User: The target is holo-[acyl-carrier-protein] synthase from Cyberlindnera fabianii: MTVLGIGCDVLKISRIASLVTKHGLGSPFLTRFGHRVLHKSELPTYQQLQDSKDLDGVVRHLSGSWALKEAVYKTLDDSVQEKFRFNEWARGSTSRGRPTILSEIYQQHHPNEEFLASISHDGGILMATVVRQLKKT

The starting design is a 92-residue minibinder: MFYEELLEALENDDYEKAAELIAERLGLEKPEKVNPRALANYLFFGSDELGKYASSPEAKEALEELREVQINSTPKEQIEAVKEFLKRIKSN

Backbone model:
């Protein structure tokens, strides 16, 4: 087993909530925000939450993806960090609801690596932790 | 003016000042440390405030170009794109 990097990020959910409420659900700003932060695979959920007017859901979807991708960034080597874009990394979940994170482009160039992820929140604070490690043979 | 102070901070590579200007304008807490990624995020958060200064047809075109860059750019590319946008509205 070889851990290649560890990253974590802590954010105040209220910061994202303020941006969402300032511009309003369905606004052009939230469309650009989603496209910047979310991988294309995360956009259907984002749109569904907005269509159902689930403000807390929109805020949590953005906050979780943001923090997780910041944590991923901190696990990466400097040369990869220089080219980092949030929306190239896809947040997902396993069938049991555990978070996943992966870039198809990164995986093509690093097929022997994997990312382990965890997200937790309490008291308006969200924390994401990511471990970059070698796959077991 | 707000955009002139922001441009000056960006040209001087004063990322903490640039992020502070945006955060104060938007009523947000600024981050404790400001690297290019954090600054690019604040510049994105403030994009509608910056758009208020784009009144001519040429400035509005520059704003649309900026907004497209802000979606897929690296942090350094976004910072440079904002600097170019601000220079264009300053000169027009």
């Amino acid at each position: 087993m070889t851990v290649l990097g560890i990253g974590c990020d802590v954010l105040k959910i209220s910061r994202i909530a303020s941006l969402v409420t300032k511009h309003g659900l369905g606004s052009p700003f939230l469309t650009r925000f989603g496209h910047r932060v979310l991988h294309k695979s995360e956009l259907p959920t984002y749109q569904q939450l907005q269509d159902s007017k689930d403000l807390d859901g929109v805020v949590r979807h953005l906050s979780g993806s943001w923090a997780l991708k910041e944590a991923v960034y901190k696990t990466l080597d400097d040369s990869v960090q220089e080219k980092f874009r949030f929306n190239e990394w896809a947040r997902g979940s396993t069938s049991r609801g555990r978070p996943t994170i992966l870039s198809e482009i990164y995986q093509q160039h690093h097929p022997n690596e994997e990312f382990l992820a965890s997200i937790s929140h309490d008291g308006g604070i969200l924390m994401a932790t990511v471990v970059r490690q070698l796959k077991k043979t | 003016m707000f955009y002139e102070e922001l441009l000056e901070a960006l040209e001087n590579d004063d990322y903490e000042k640039a992020a502070e200007l945006i955060a104060e304008r938007l009523g947000l807490e600024k981050p404790e440390k400001v690297n290019p990624r954090a600054l690019a995020n604040y510049l994105f958060f403030g994009s509608d405030e910056l758009g208020k200064y784009a009144s001519s047809p040429e400035a509005k075109e520059a704003l649309e170009e900026l907004r497209e860059v802000q979606i897929n750019s690296t942090p350094k590319e976004q910072i440079e794109a904002v600097k170019e946008f601000l220079k264009r509205i300053k000169s027009n």

Where do they meet?

Model: All structures and outcomes here are computed, not measured. On binder helix 3, Phe44 and Phe45 cover a hydrophobic patch formed by target Leu19, Phe29, Phe33 and Trp66. Helix 4 lies along target Arg32, His35 and Arg36, with backbone hydrogen bonds reaching target Arg85 and Asn87.

User: Each trial alters the binder and is compared with the reference, the best design so far. What does Phe45Asp do?

Model: Phe45 rests against target Leu19, Phe33 and Trp66. The replacement is predicted to destabilize the complex greatly. Aspartate keeps Leu19 and forms a salt bridge with target Arg15, which in this design apparently cannot repay the lost aromatic packing.

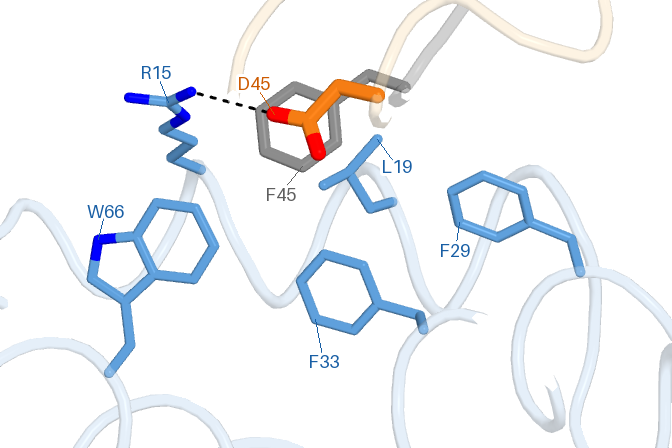
Phe45Asp, with the old side chain gray, the new one orange, and target residues including Arg15, Leu19, Phe33 and Trp66 blue. Only one of the repeated predictions is pictured each time, with dashes for its possible hydrogen bonds; a bond that most other predictions lack is treated as absent in the text.

User: And Phe44Asp, next door?

Model: Phe44 nestles among target Phe29, Arg32, Phe33 and Arg36. The variant scores far below the reference. No reliable binding arrangement emerges, suggesting that the ring anchors the interface.

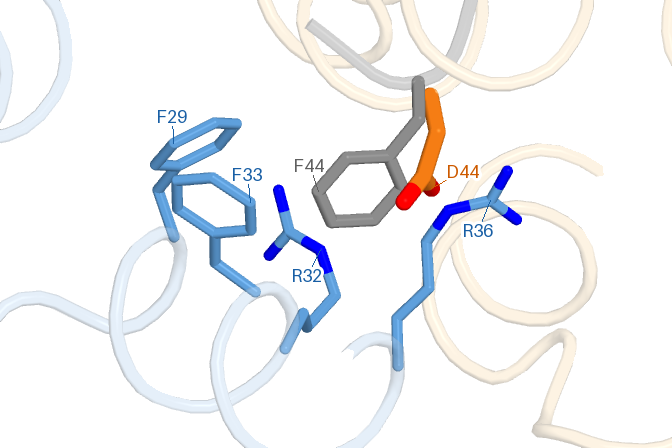
Phe44Asp overlaid on the earlier pose, with target Phe29, Arg32, Phe33 and Arg36.

User: What about Pro75Val in helix 5?

Model: Pro75 grazes target Phe84. The predicted effect is negative. Valine finds no lasting contact, and binder Asn41 switches its hydrogen bond from target Arg36 to Glu70, perhaps reflecting shifted docking.

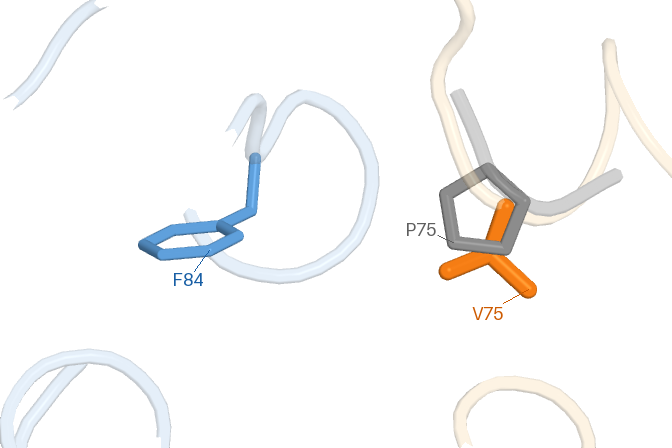
Pro75Val beside target Phe84.

User: How does Ala40Glu fare?

Model: Ala40, in helix 3, only brushes target Arg36. Glutamate underperforms in silico. It pairs with Arg36, but binder Arg37 loses packing against target Glu70 and its hydrogen bond to target Tyr73, which may outweigh the gain.

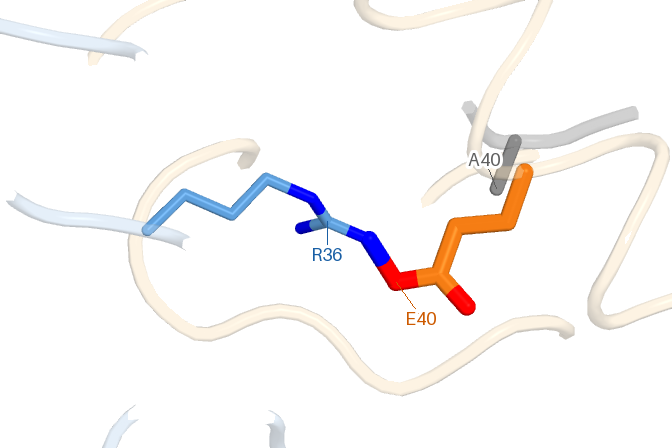
Ala40Glu beside target Arg36.

User: And Gln78Asn?

Model: Gln78, in helix 5, has marginal contact with target Arg36. The replacement is expected to enhance affinity and enters the reference. The shorter amide hydrogen-bonds to Arg36, probably because it sits at a more suitable distance.

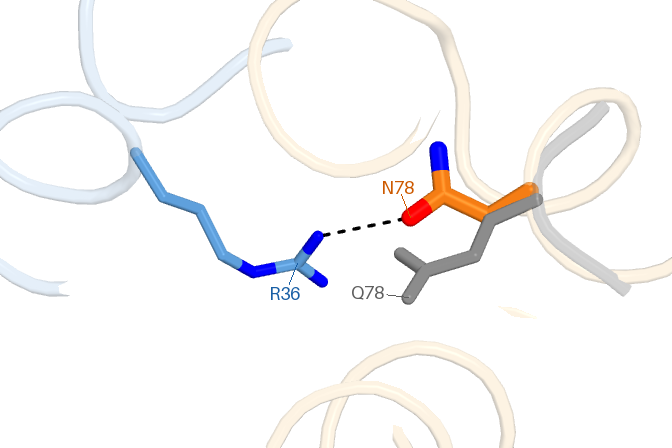
Gln78Asn with target Arg36.

User: What happens with Ser47Trp?

Model: Ser47, in helix 3, hydrogen-bonds to target Arg32. The predicted effect is strongly negative. Tryptophan lies against target Phe29 and Arg32 but gives up that bond, and its bulk may explain why binder Arg67 loses its packing there.

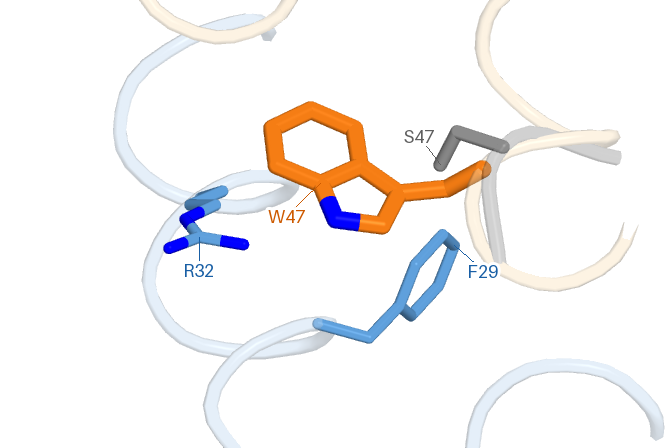
Ser47Trp with target Phe29 and Arg32.

User: And Tyr42Arg, on the same helix?

Model: Tyr42 skims target Arg15. Arginine is expected to reduce affinity sharply. It has no consistent partner, and the salt bridge from binder Glu29 to target Lys12 disappears. Repulsion from this basic stretch is a plausible cause.

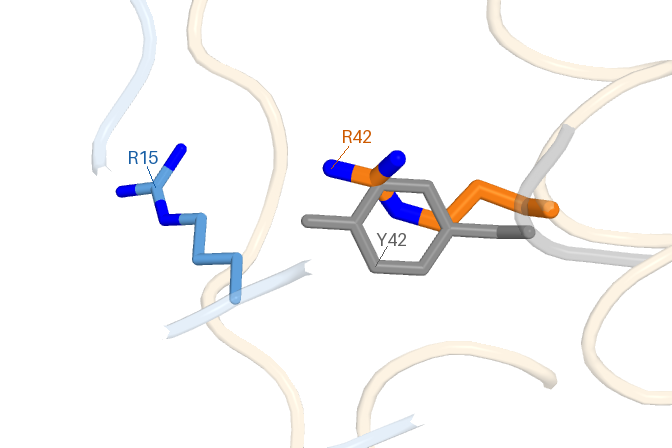
Tyr42Arg near target Arg15.

User: What does Phe44Glu do?

Model: It removes the ring contacting target Phe29, Arg32, Phe33 and Arg36, and scores far below the reference. Glutamate retains Arg36 and pairs with target Arg85, but charge seems a poor substitute for covering the two phenylalanines.

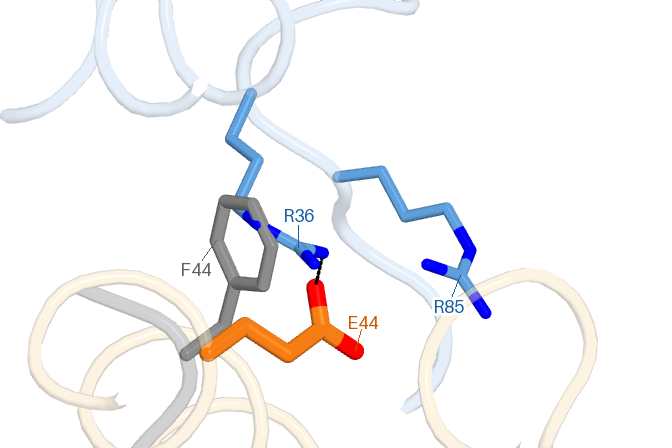
Phe44Glu with target Arg36 and Arg85, the old binder overlaid on the new pose.

User: Suppose Arg37Lys, Phe44Asp, Phe45Tyr and Gln70Glu come together?

Model: Arg37 engages target Glu70 and Tyr73, the phenylalanines cover the hydrophobic patch, and Gln70 has a backbone hydrogen bond with target Arg36. The combination underperforms badly in silico, with no dependable docking. Phe44Asp could suffice to explain this, given its effect alone.

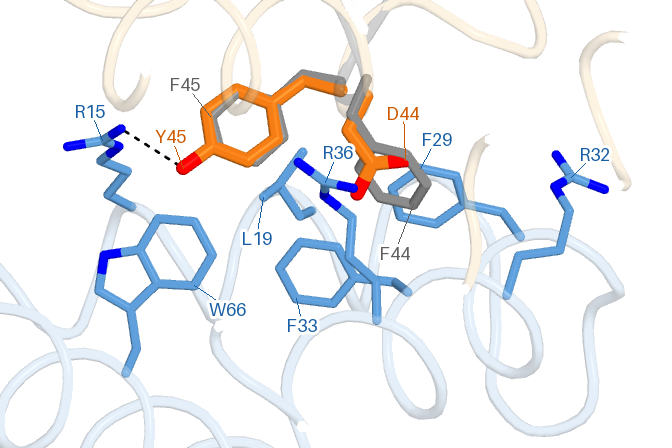
Phe45Tyr and Phe44Asp amid target residues including Leu19, Phe29, Phe33 and Trp66.

User: How about Ile71Tyr in helix 4?

Model: Ile71 touches target Arg32 and His35 and has a backbone hydrogen bond with target Asn87. Tyrosine is predicted to destabilize the complex markedly. Of those partners only His35 remains, so the ring probably fits poorly.

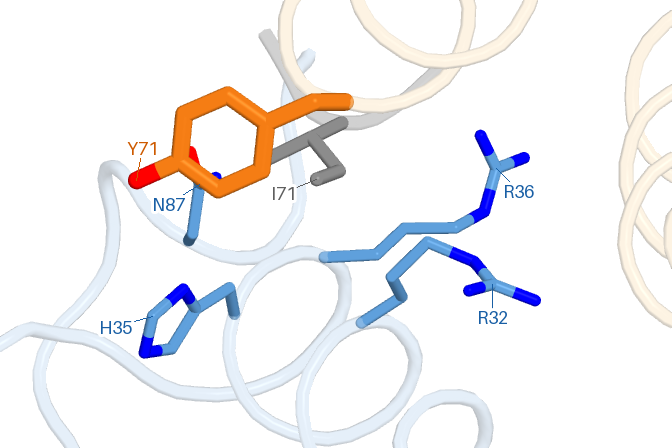
Ile71Tyr with target Arg32, His35, Arg36 and Asn87.

User: And Arg67Tyr, also in helix 4?

Model: Arg67 presses against target Arg32, bringing two positive charges together. Tyrosine scores above the reference and is kept. It preserves the packing while presumably relieving the repulsion.

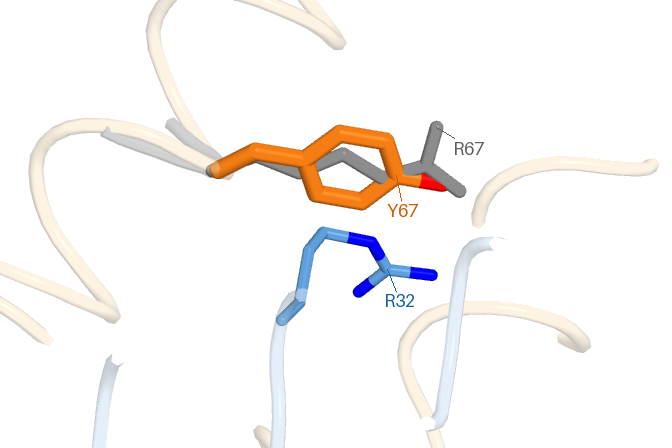
Arg67Tyr beside target Arg32.

User: What comes of Arg37His?

Model: From helix 3, Arg37 makes a salt bridge with target Glu70 and a hydrogen bond with target Tyr73. Histidine outperforms it in silico and is carried forward. It hydrogen-bonds to Glu70 and settles against target Tyr73, Phe84 and Phe86, an aromatic cluster that likely suits a compact polar ring.

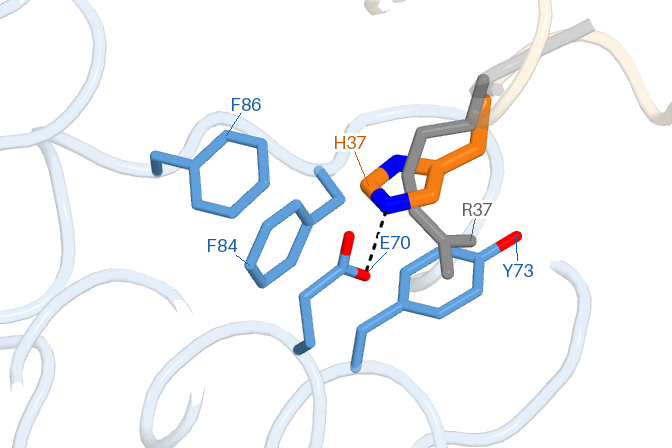
Arg37His with target Glu70, Tyr73, Phe84 and Phe86.

User: And Leu6Val, Ala18Val, Ala19Leu and Gln70Leu together?

Model: The first three, in helices 1 and 2, make no regular target contact, while Gln70, in helix 4, has its backbone bond with target Arg36. The predicted effect is positive, and all four join the reference. Their own contacts are unchanged, although binder Leu26 and Glu49 now reach target Lys22 and binder Ser47 loses its bond to target Arg32. No single replacement can be credited.

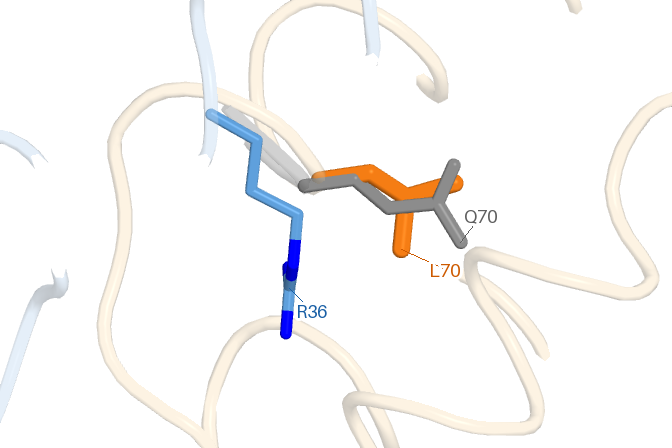
Gln70Leu beside target Arg36.

User: What about Asn72Tyr?

Model: Asn72, in helix 4, shares a backbone hydrogen bond with target Arg85. The variant scores about level with the reference and is not adopted. Tyrosine keeps that bond and adds one to target His35, with no evident benefit.

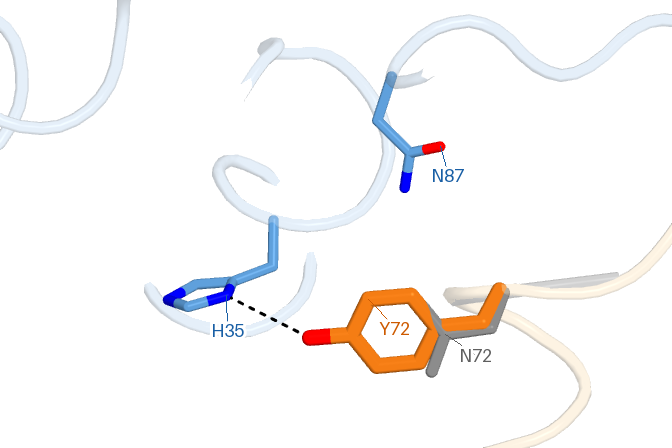
Asn72Tyr with target His35 and Asn87.

User: How does Phe44Trp compare?

Model: Phe44 still sits among target Phe29, Arg32, Phe33 and Arg36. Tryptophan is expected to reduce affinity greatly. It loses Phe29, and binder Asp48 loses its hydrogen bond to target His23, suggesting that ring size matters as well as aromatic character.

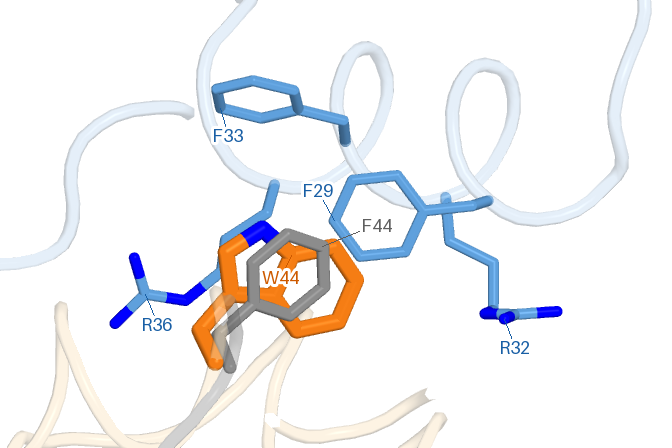
Phe44Trp with target Phe29, Arg32, Phe33 and Arg36.

User: What if Leu26Trp, Leu70Gln, Ile71Gln and Pro75Asn are combined?

Model: Leu26, in helix 2, meets target Lys22; Leu70 and Ile71 engage target Arg32, His35, Arg36 and Asn87; Pro75 brushes target Glu82 and Phe84. The set scores far below the reference. Its placement on the target is uncertain, so contacts cannot identify the cause.

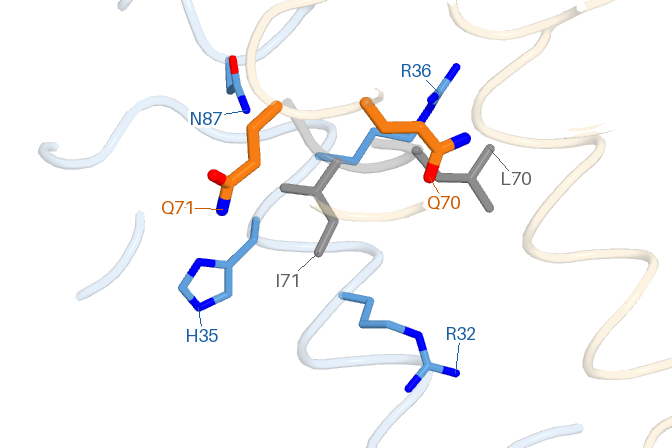
Ile71Gln and Leu70Gln overlaid on the earlier pose, with target Arg32, His35, Arg36 and Asn87.

User: And Leu70Ile?

Model: Leu70 meets target Arg36 through a backbone hydrogen bond. A large negative effect is predicted. That bond survives, but binder Leu26, Asp48 and Ile71 lose interactions with target Lys22, His23 and Asn87, respectively. Branching close to the backbone may disturb helix 4.

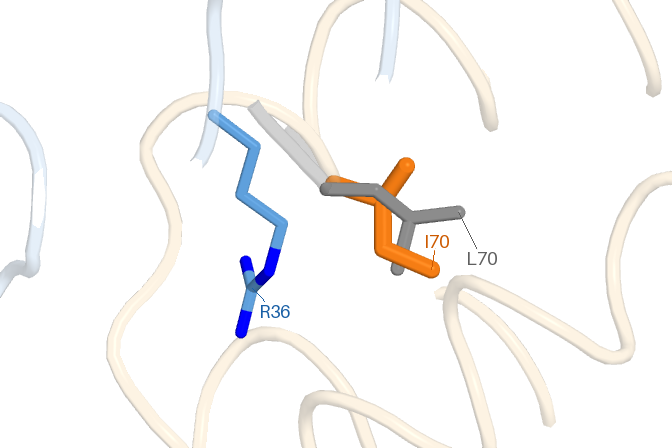
Leu70Ile beside target Arg36.

User: What about Leu70Phe?

Model: Starting from the same backbone bond with target Arg36, predicted affinity is essentially unchanged, so leucine stays. The bond persists, and the position seems to tolerate bulk that branches farther from the backbone.

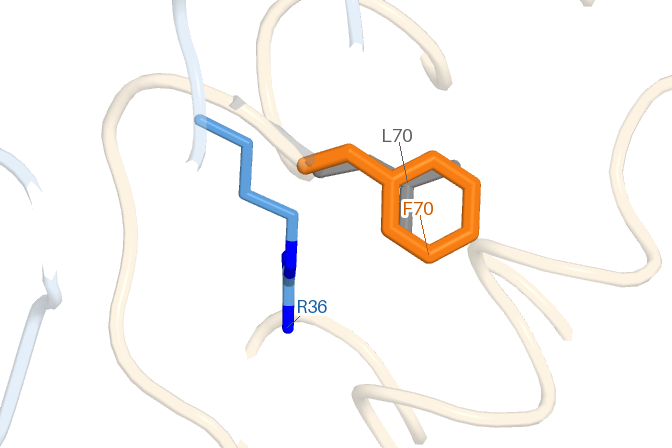
Leu70Phe beside target Arg36.

User: How do Phe45Asp, Glu49Asp, Thr74Pro and Pro75Ala fare together?

Model: Phe45 covers target Leu19, Phe33 and Trp66; Glu49, in helix 3, pairs with target Lys22; loop residue Thr74 touches target Lys83; Pro75 grazes target Glu82 and Phe84. The predicted effect is roughly neutral, and the reference stands. Asp45 contacts target Arg15 and Leu19, Asp49 keeps the salt bridge, Pro74 adds target Arg85, and Ala75 still skims Phe84. Since Phe45Asp alone is so costly in the starting design, the accompanying or previously adopted replacements may compensate.

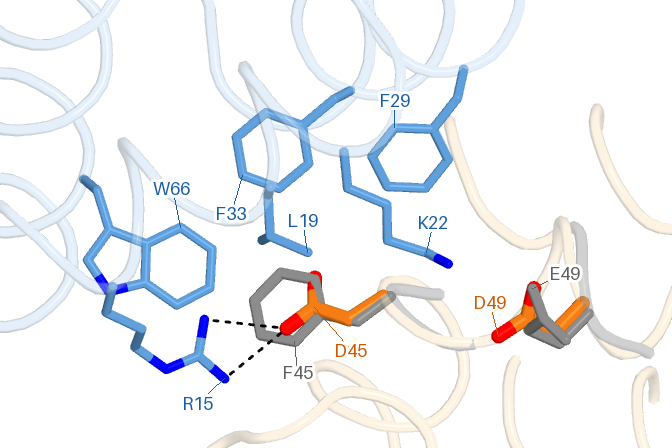
Phe45Asp and Glu49Asp with target residues including Arg15, Leu19, Lys22 and Trp66.

User: Which design is best overall?

Model: It carries Leu6Val, Ala18Val, Ala19Leu, Arg37His, Arg67Tyr, Gln70Leu and Gln78Asn, and scores far above the start, with a confidently modelled interface: MFYEEVLEALENDDYEKVLELIAERLGLEKPEKVNPHALANYLFFGSDELGKYASSPEAKEALEELYEVLINSTPKENIEAVKEFLKRIKSN

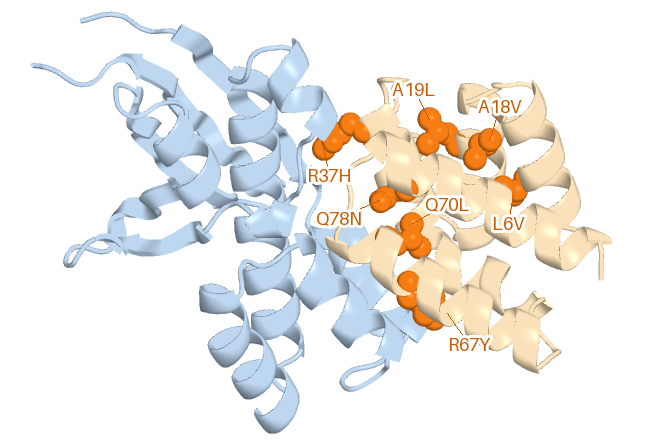
The final complex, with the target pale blue, the binder pale orange and side chains differing from the start as orange spheres.

User: What does this target want from a binder?

Model: The predictions favor phenylalanine at binder position 44 on the hydrophobic patch, supported by Phe45, whose importance appears to depend on context. Around them, they favor a small polar ring at 37 by target Glu70 and Tyr73, neutral tyrosine at 67 against target Arg32, isoleucine at 71 beside target His35, and a short amide at 78 for target Arg36. Position 70 accepts leucine or phenylalanine.

They disfavor acids or tryptophan at 44, glutamate at 40, arginine at 42, tryptophan at 47, isoleucine at 70, tyrosine at 71 and valine at 75. Although the site is rich in arginine, the predictions generally favor preserving close packing and existing hydrogen bonds over trading them for a new salt bridge.